# Substitutions in a ferredoxin minibinder

The ferredoxin surface covered by this 93-residue minibinder is made of loops and short helical stretches, with acidic side chains flanking a largely nonpolar patch. The binder lays its first and third helices across it.

Target sequence: MAQNWYPIIKEDLCVGCGTCVEFCPHGVYAKGEDMVPQVIAPENCVEFCRGCAKACPVEAIVYFGDDEN

Starting binder: SSSFASLSEATRRRIKRIARRHTRRVVAIKDRVIARVIENGGEGAEEALEEYRREAEEIAREAEEESEEVAEIIRRVITALYIVIVIKLFPPP

This is the structural model for those sequences.
Amino acid sequence: MAQNWYPIIKEDLCVGCGTCVEFCPHGVYAKGEDMVPQVIAPENCVEFCRGCAKACPVEAIVYFGDDEN
Amino acid sequence: SSSFASLSEATRRRIKRIARRHTRRVVAIKDRVIARVIENGGEGAEEALEEYRREAEEIAREAEEESEEVAEIIRRVITALYIVIVIKLFPPP
């Protein structure tokens, strides 16, 4: 059984550093207005990948489909 | 063991606004040094890292004078973007 899995940015925590955009090799993000990245291709995210959350300096990223949030 | 997310909403908004201002400055340095090295055919990458480190440290000191919470965030941002610069300028073979 597969779950849909994609990042969700908590904008109230995000400081706009763009680290997640630079780290993701799958093209999930694009630079957005006001420095907050946009999840433009959630379907490209690899199930259970947590790399962007680990790279986020303010822990602003959680995942749809993650029961541990 | 405290975290940014555990603060009150009003305090988080204030810290976020200040942190975004300083973060924009760090991002600008990162973008500038990467673009210059790329324009120079890859030359000057180590100088770019040192320039980034020096200028980002100045921003961290300014943030520390303003708020310890902001400074902690900015130092984490500086470390994260340092790694981005390394990855872009010293890619694996």

All structures and binding outcomes here are computed predictions, not measurements. Each trial alters the incumbent, the best design so far, and only a winner's substitutions carry forward. Residues belong to the binder unless marked as the target's.

## Arginine at 16, 33 and 88

What is the net effect on binding of arginine in place of Lys16, Val33 and Lys88? A predicted gain, making this the incumbent.

On helix 1, Arg16 still rests against target Asp12 and adds a hydrogen bond to its backbone, a plausible source of the gain. On helix 3, Arg88 preserves the salt bridge to target Glu22. Position 33 makes no lasting contact either way.

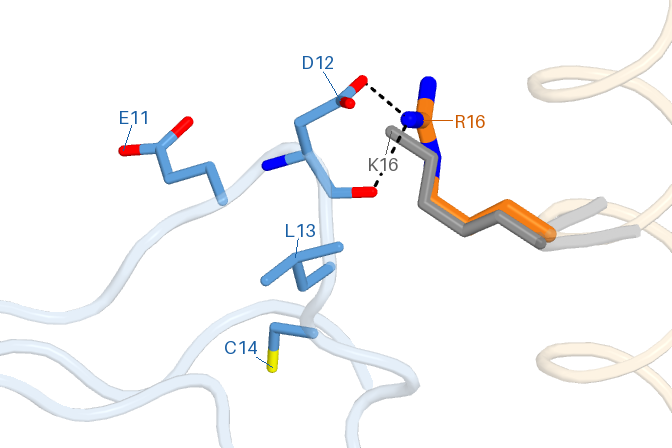
Arginine in place of Lys16 near target Glu11 to Cys14, with the old side chain gray, the new one orange and target residues blue. Throughout, dashed lines are the polar contacts of just the one model drawn; the description keeps to bonds found in a majority of the models.

## Alanine at 73, aspartate at 87

Do alanine in place of Ile73 and aspartate in place of Ile87 bring about stronger binding? No; predicted binding roughly matches the incumbent, which stays.

Ile73 only grazes target Val15 and Val58, and alanine still brushes the latter. Asp87 gives up packing against target Phe23. These helix 3 contacts appear to contribute little.

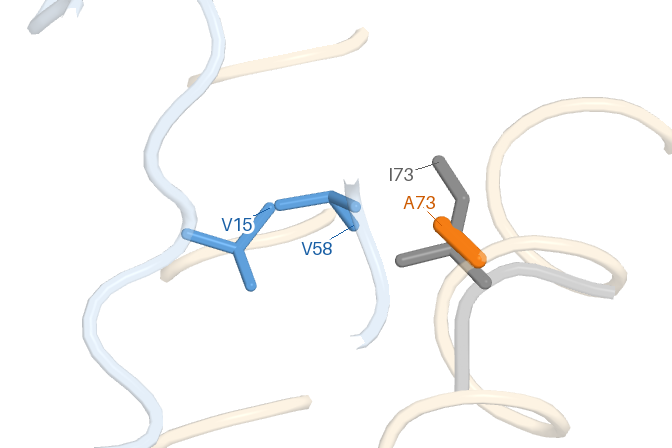
Alanine in place of Ile73, with target Val15 and Val58.

## Tyrosine at 16 and 88, methionine at 20

True or false: tyrosine in place of Arg16 and Arg88, with methionine in place of Arg20, strengthens binding. False; modelled binding gets weaker.

Tyr16 trades its hydrogen bond for packing on target Leu13 and Val15. Met20 still touches target Val15 but cannot reproduce arginine's hydrogen bonds to the backbone of target Glu11 and Cys14. Tyr88 loses the salt bridge. Nonpolar contact seems a poor replacement for these polar links.

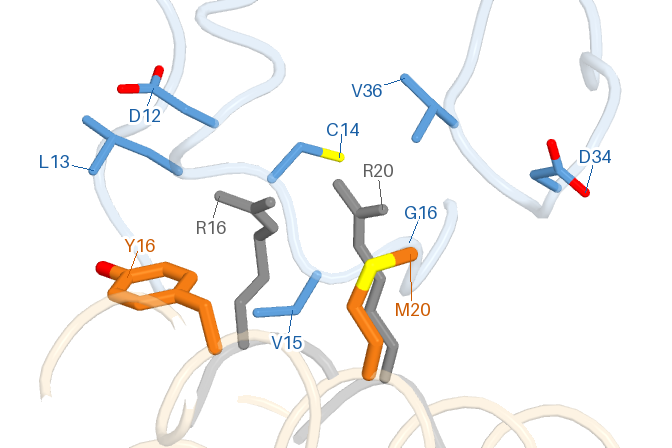
Methionine in place of Arg20 and tyrosine in place of Arg16, near target Asp12 to Gly16.

## Threonine at 80, isoleucine at 84 and 88

Do threonine in place of Ala80 and isoleucine in place of Val84 and Arg88 make the association less stable? Yes, it is predicted to be less stable.

Thr80 keeps alanine's contacts with target Thr19 and Pro57, and Ile84 adds one with target Thr19. Uncharged Ile88, however, merely skims target Glu22, so the missing salt bridge is the likeliest cost.

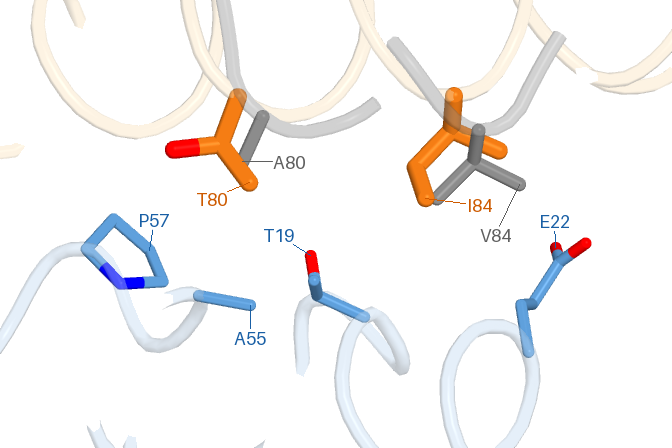
Threonine in place of Ala80 and isoleucine in place of Val84, near target Thr19, Glu22 and Pro57.

## Aspartate at 16, tyrosine at 20

Do aspartate in place of Arg16 and tyrosine in place of Arg20 improve or worsen binding? They worsen it greatly in the prediction.

Both arginines' hydrogen bonds to the target's Glu11 to Cys14 backbone disappear, although Tyr20 finds the backbone of target Asp34. Asp16 hardly reaches the target and brings negative charge toward an acidic loop, which probably compounds the loss.

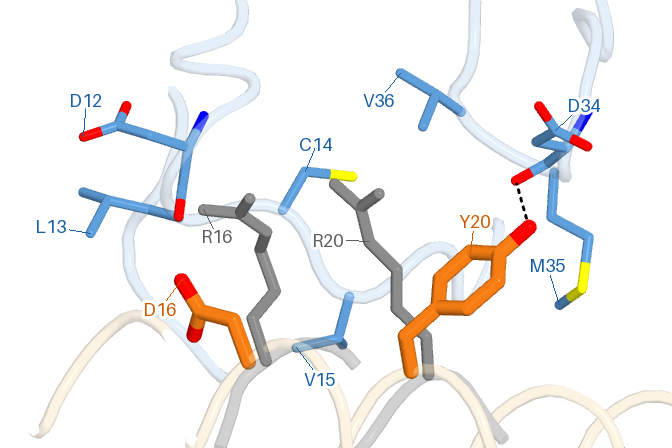
Tyrosine in place of Arg20 and aspartate in place of Arg16, with target Asp12 to Val15 and Asp34 to Val36.

## Glutamate at 20, serine at 81

What is the net effect of glutamate in place of Arg20 and serine in place of Leu81? A computed loss in binding.

A carboxylate cannot donate hydrogen bonds to backbone carbonyls, and Glu20 only brushes target Val15 and Asp34. Ser81 loses leucine's faint contact with target Cys17 and Thr19. Some new packing elsewhere apparently fails to compensate.

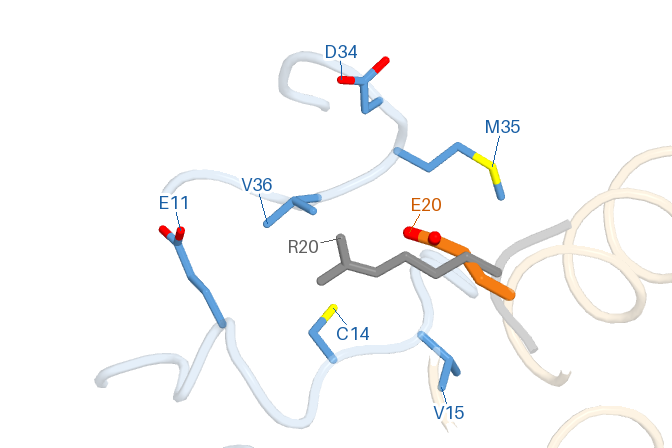
Glutamate in place of Arg20, near target Glu11, Cys14, Val15 and Asp34.

## Tryptophan at 23, methionine at 80

Do tryptophan in place of Thr23 and methionine in place of Ala80 bring about stronger binding? No, predicted binding weakens sharply.

Trp23 adds target Gly16 to threonine's contacts with target Val15 and Cys17, while Met80 swaps target Pro57 for Ala55. Meanwhile Arg20 loses its backbone hydrogen bonds and Val27 leaves target Cys17, suggesting that the added bulk displaces helix 1.

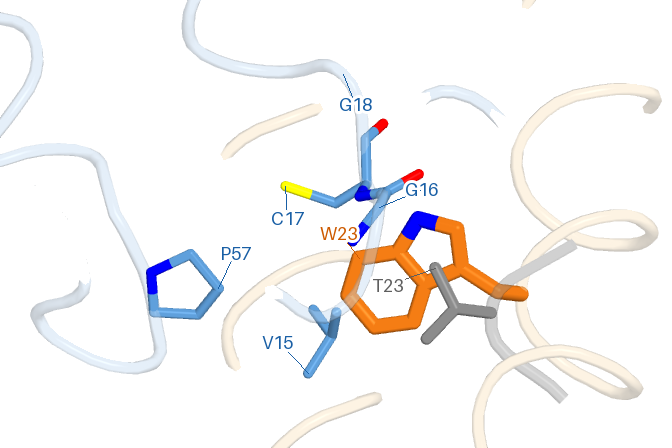
Tryptophan in place of Thr23, with target Val15 to Gly18 and Pro57.

## Proline at 5, threonine at 27

True or false: proline in place of Ala5 and threonine in place of Val27 strengthen binding. True, predicted binding improves, and both join the incumbent.

Position 5, in a loop, has no stable contact before or after. Thr27, similar in shape to valine, keeps its place against target Cys17. Val84 gains contact with target Phe23, but the contacts offer no clear explanation.

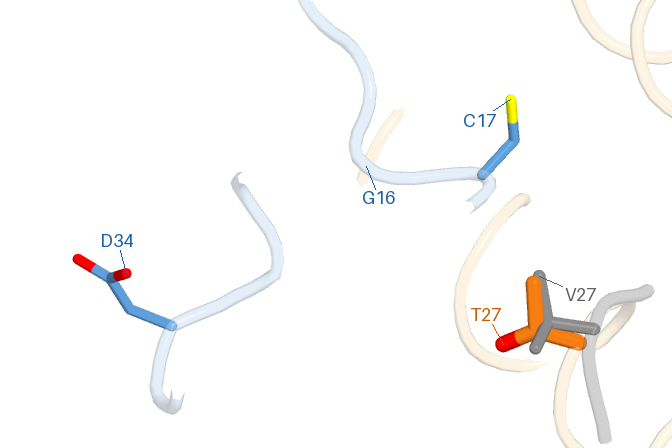
Threonine in place of Val27, with target Gly16, Cys17 and Asp34.

## Methionine at 20, histidine at 24, valine at 30

Do methionine in place of Arg20, histidine in place of Arg24 and valine in place of Lys30 make the association less stable? Yes, modelled stability falls.

Met20 forfeits the bonds to target Glu11 and Cys14, though Arg16 takes them over. His24 loses contact with target Met35, and Val30 loses the salt bridge to target Glu22. Removing three positive charges opposite an acidic target may also hurt.

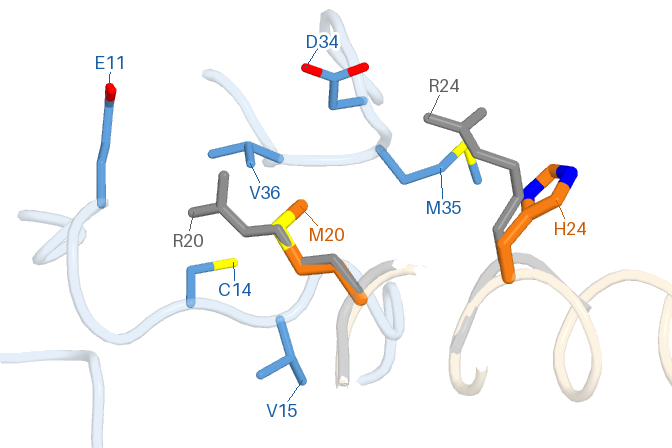
Methionine in place of Arg20 and histidine in place of Arg24, near target Glu11, Cys14 and Met35.

## Tyrosine at 4, leucine at 80

Do tyrosine in place of Phe4 and leucine in place of Ala80 improve or worsen binding? They are predicted to worsen it.

Neither aromatic residue at 4 holds a contact. Leu80 keeps target Pro57 and adds Ala55, and Arg76 gains a hydrogen bond to the target's backbone. These additions do not explain a loss, though position 80 may have little room.

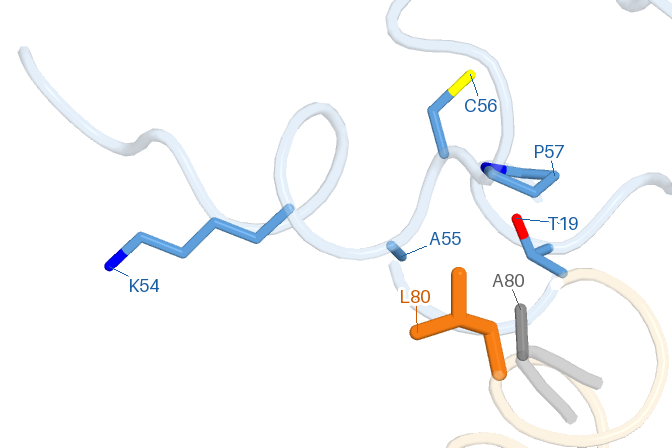
Leucine in place of Ala80, with target Thr19 and Lys54 to Pro57.

## Alanine at 24, tyrosine at 81

What is the net effect of alanine in place of Arg24 and tyrosine in place of Leu81? A large predicted loss in binding.

Ala24 scarcely reaches target Met35. Position 81 moves from target Thr19 to Cys17, where tyrosine packs and bonds to the backbone. Thr27 loses that same cysteine, so the ring may be intruding on helix 1's footing.

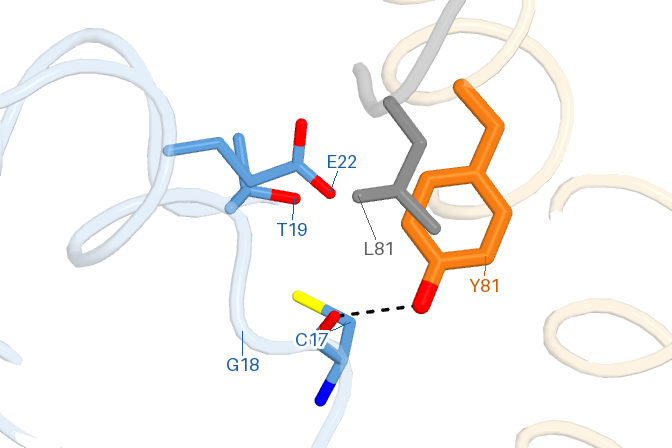
Tyrosine in place of Leu81, with target Cys17 to Thr19 and Glu22.

## Tyrosine at 76, glutamine at 88

Do tyrosine in place of Arg76 and glutamine in place of Arg88 bring about stronger binding? No, computed binding is far weaker.

Tyr76 packs on target Pro57, which arginine only grazes, but Gln88 reduces the salt bridge with target Glu22 to a hydrogen bond. Thr27 and Leu81 also lose their packing. A neutral partner may be insufficient for that glutamate.

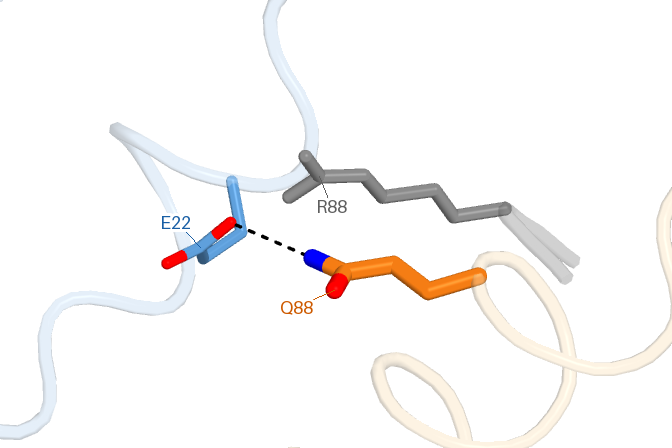
Glutamine in place of Arg88, with target Glu22.

## Glutamine at 76, glutamate at 77, serine at 88

True or false: glutamine in place of Arg76, glutamate in place of Val77 and serine in place of Arg88 strengthen binding. False; predicted binding is much weaker.

The variant cannot be placed reliably on the target, so its contacts are unknown. Val77 normally lies against target Cys17 and Pro57, where a charge would probably be costly, and serine cannot supply Arg88's salt bridge.

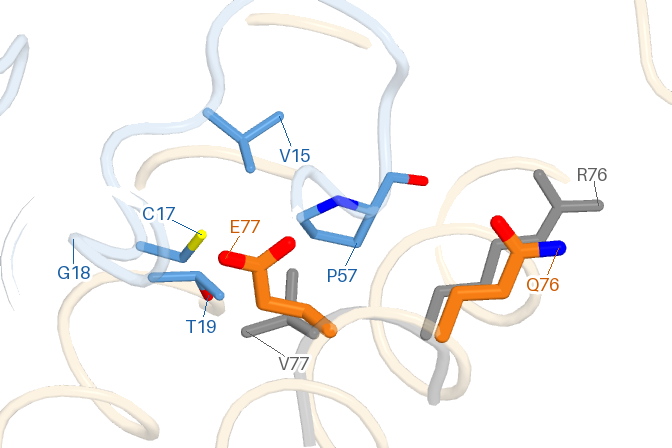
Glutamate in place of Val77 and glutamine in place of Arg76, overlaid on the earlier design's pose near target Cys17 and Pro57.

## Isoleucine at 20, serine at 84, histidine at 88

Do isoleucine in place of Arg20, serine in place of Val84 and histidine in place of Arg88 make the association less stable? Yes, it is expected to loosen.

Ile20 retains only target Val15, with Arg16 again inheriting the backbone bonds. Ser84 exchanges packing on target Glu22 and Phe23 for a hydrogen bond to the glutamate, which His88 hardly reaches. Thr27 and Val77 both leave target Cys17, so the damage looks widespread.

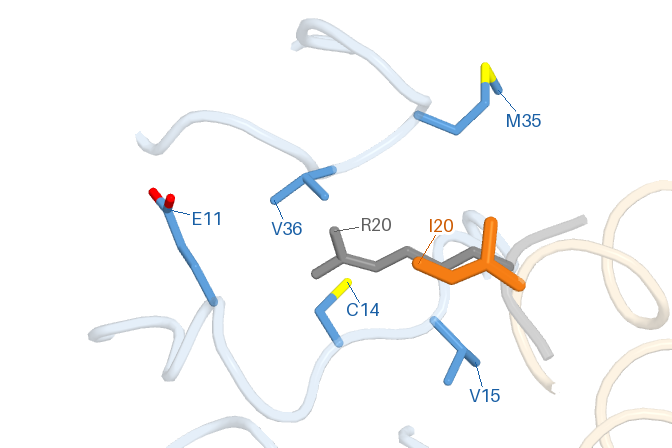
Isoleucine in place of Arg20, near target Glu11, Cys14, Val15 and Met35.

## Proline at 2, glutamine at 16

Do proline in place of Ser2 and glutamine in place of Arg16 improve or worsen binding? They improve predicted binding, giving a new incumbent.

Pro2 adds a loop contact with target Val58. Gln16 hydrogen-bonds to the backbone of target Glu11, Asp12 and Cys14, where arginine engages only Asp12. Either change could be responsible, but position 16 seems to need hydrogen bonding more than charge.

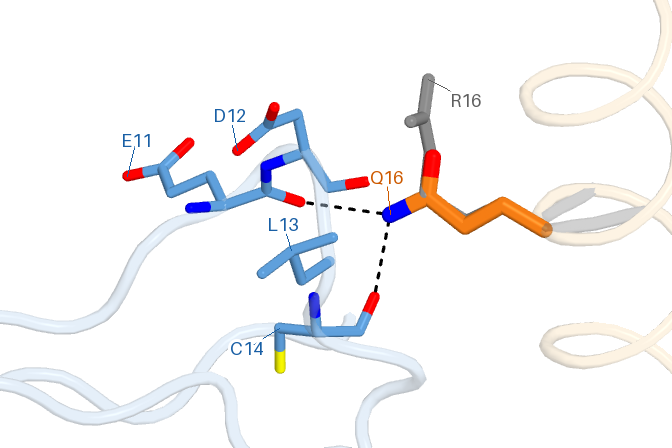
Glutamine in place of Arg16, with target Glu11 to Cys14.

## Leucine at 24, tryptophan at 81

What is the net effect of leucine in place of Arg24 and tryptophan in place of Leu81? A modelled loss in binding.

Leu24 keeps target Met35 but drops the salt bridge Arg24 now makes with target Asp34. Trp81 spreads from target Thr19 onto Cys17, Gly18 and Glu22, bonding to the cysteine's backbone. Thr27's packing and Lys30's salt bridge vanish, again suggesting crowding by a ring.

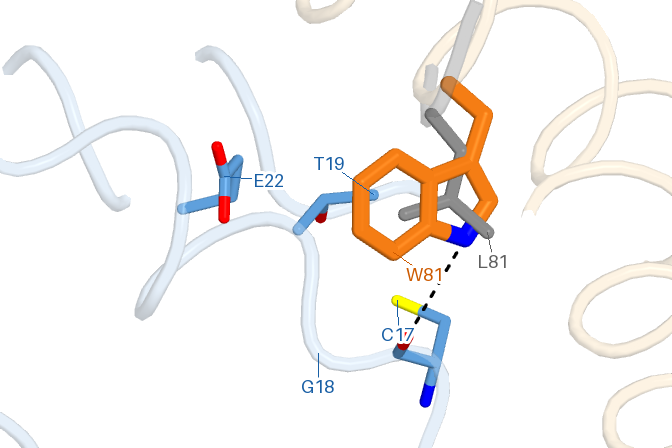
Tryptophan in place of Leu81, with target Cys17 to Thr19 and Glu22.

## Isoleucine at 27, proline at 81

Do isoleucine in place of Thr27 and proline in place of Leu81 bring about stronger binding? No, predicted binding drops steeply.

Ile27 still packs on target Cys17, but Pro81 nearly loses target Thr19. Arg88's salt bridge breaks, and Asp31 approaches the like-charged target Glu22. Proline, lacking a backbone hydrogen-bond donor, plausibly distorts helix 3.

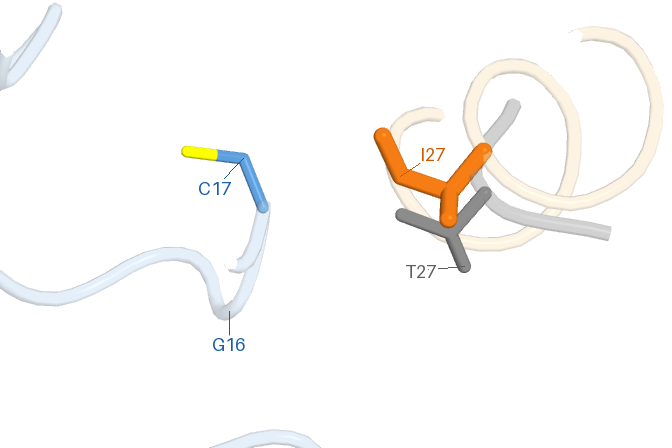
Isoleucine in place of Thr27, with target Gly16 and Cys17.

## What this ferredoxin wants from a binder

The best design carries Pro2, Pro5, Gln16, Thr27, Arg33 and Arg88. It is predicted to bind far better than the start, with a confidently modelled interface.

Final binder: SPSFPSLSEATRRRIQRIARRHTRRVTAIKDRRIARVIENGGEGAEEALEEYRREAEEIAREAEEESEEVAEIIRRVITALYIVIVIRLFPPP

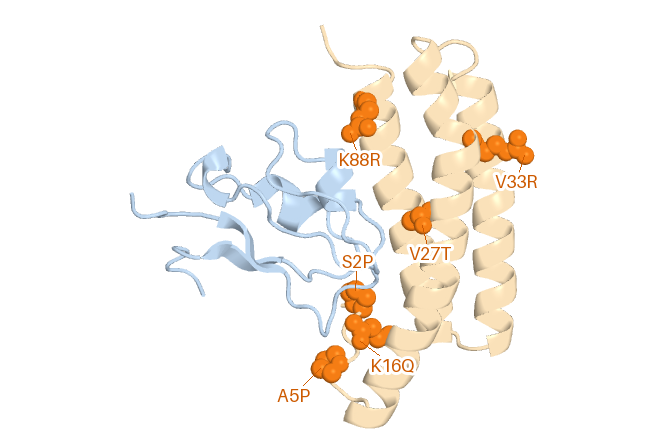
The final complex, with the target pale blue, the binder pale orange and side chains that differ from the start as orange spheres.

Because substitutions come in groups, single-position preferences are inferences. The predictions favor glutamine at 16 and arginine at 20 as hydrogen-bond donors to the target's Glu11 to Cys14 backbone. They also favor positive partners for its acids: Arg24 for target Asp34, and Lys30 and Arg88 for target Glu22. Every variant that replaces Arg20 or Arg88 fares worse.

In the middle, they favor compact, uncharged side chains: Thr23, Thr27 and Val77 around target Cys17, and Ala80, Leu81 and Val84 around target Thr19. They disfavor acids at 16, 20 and 77, extra bulk at 23 and 80, and aromatic rings or proline at 81, even when a larger residue touches more of the target.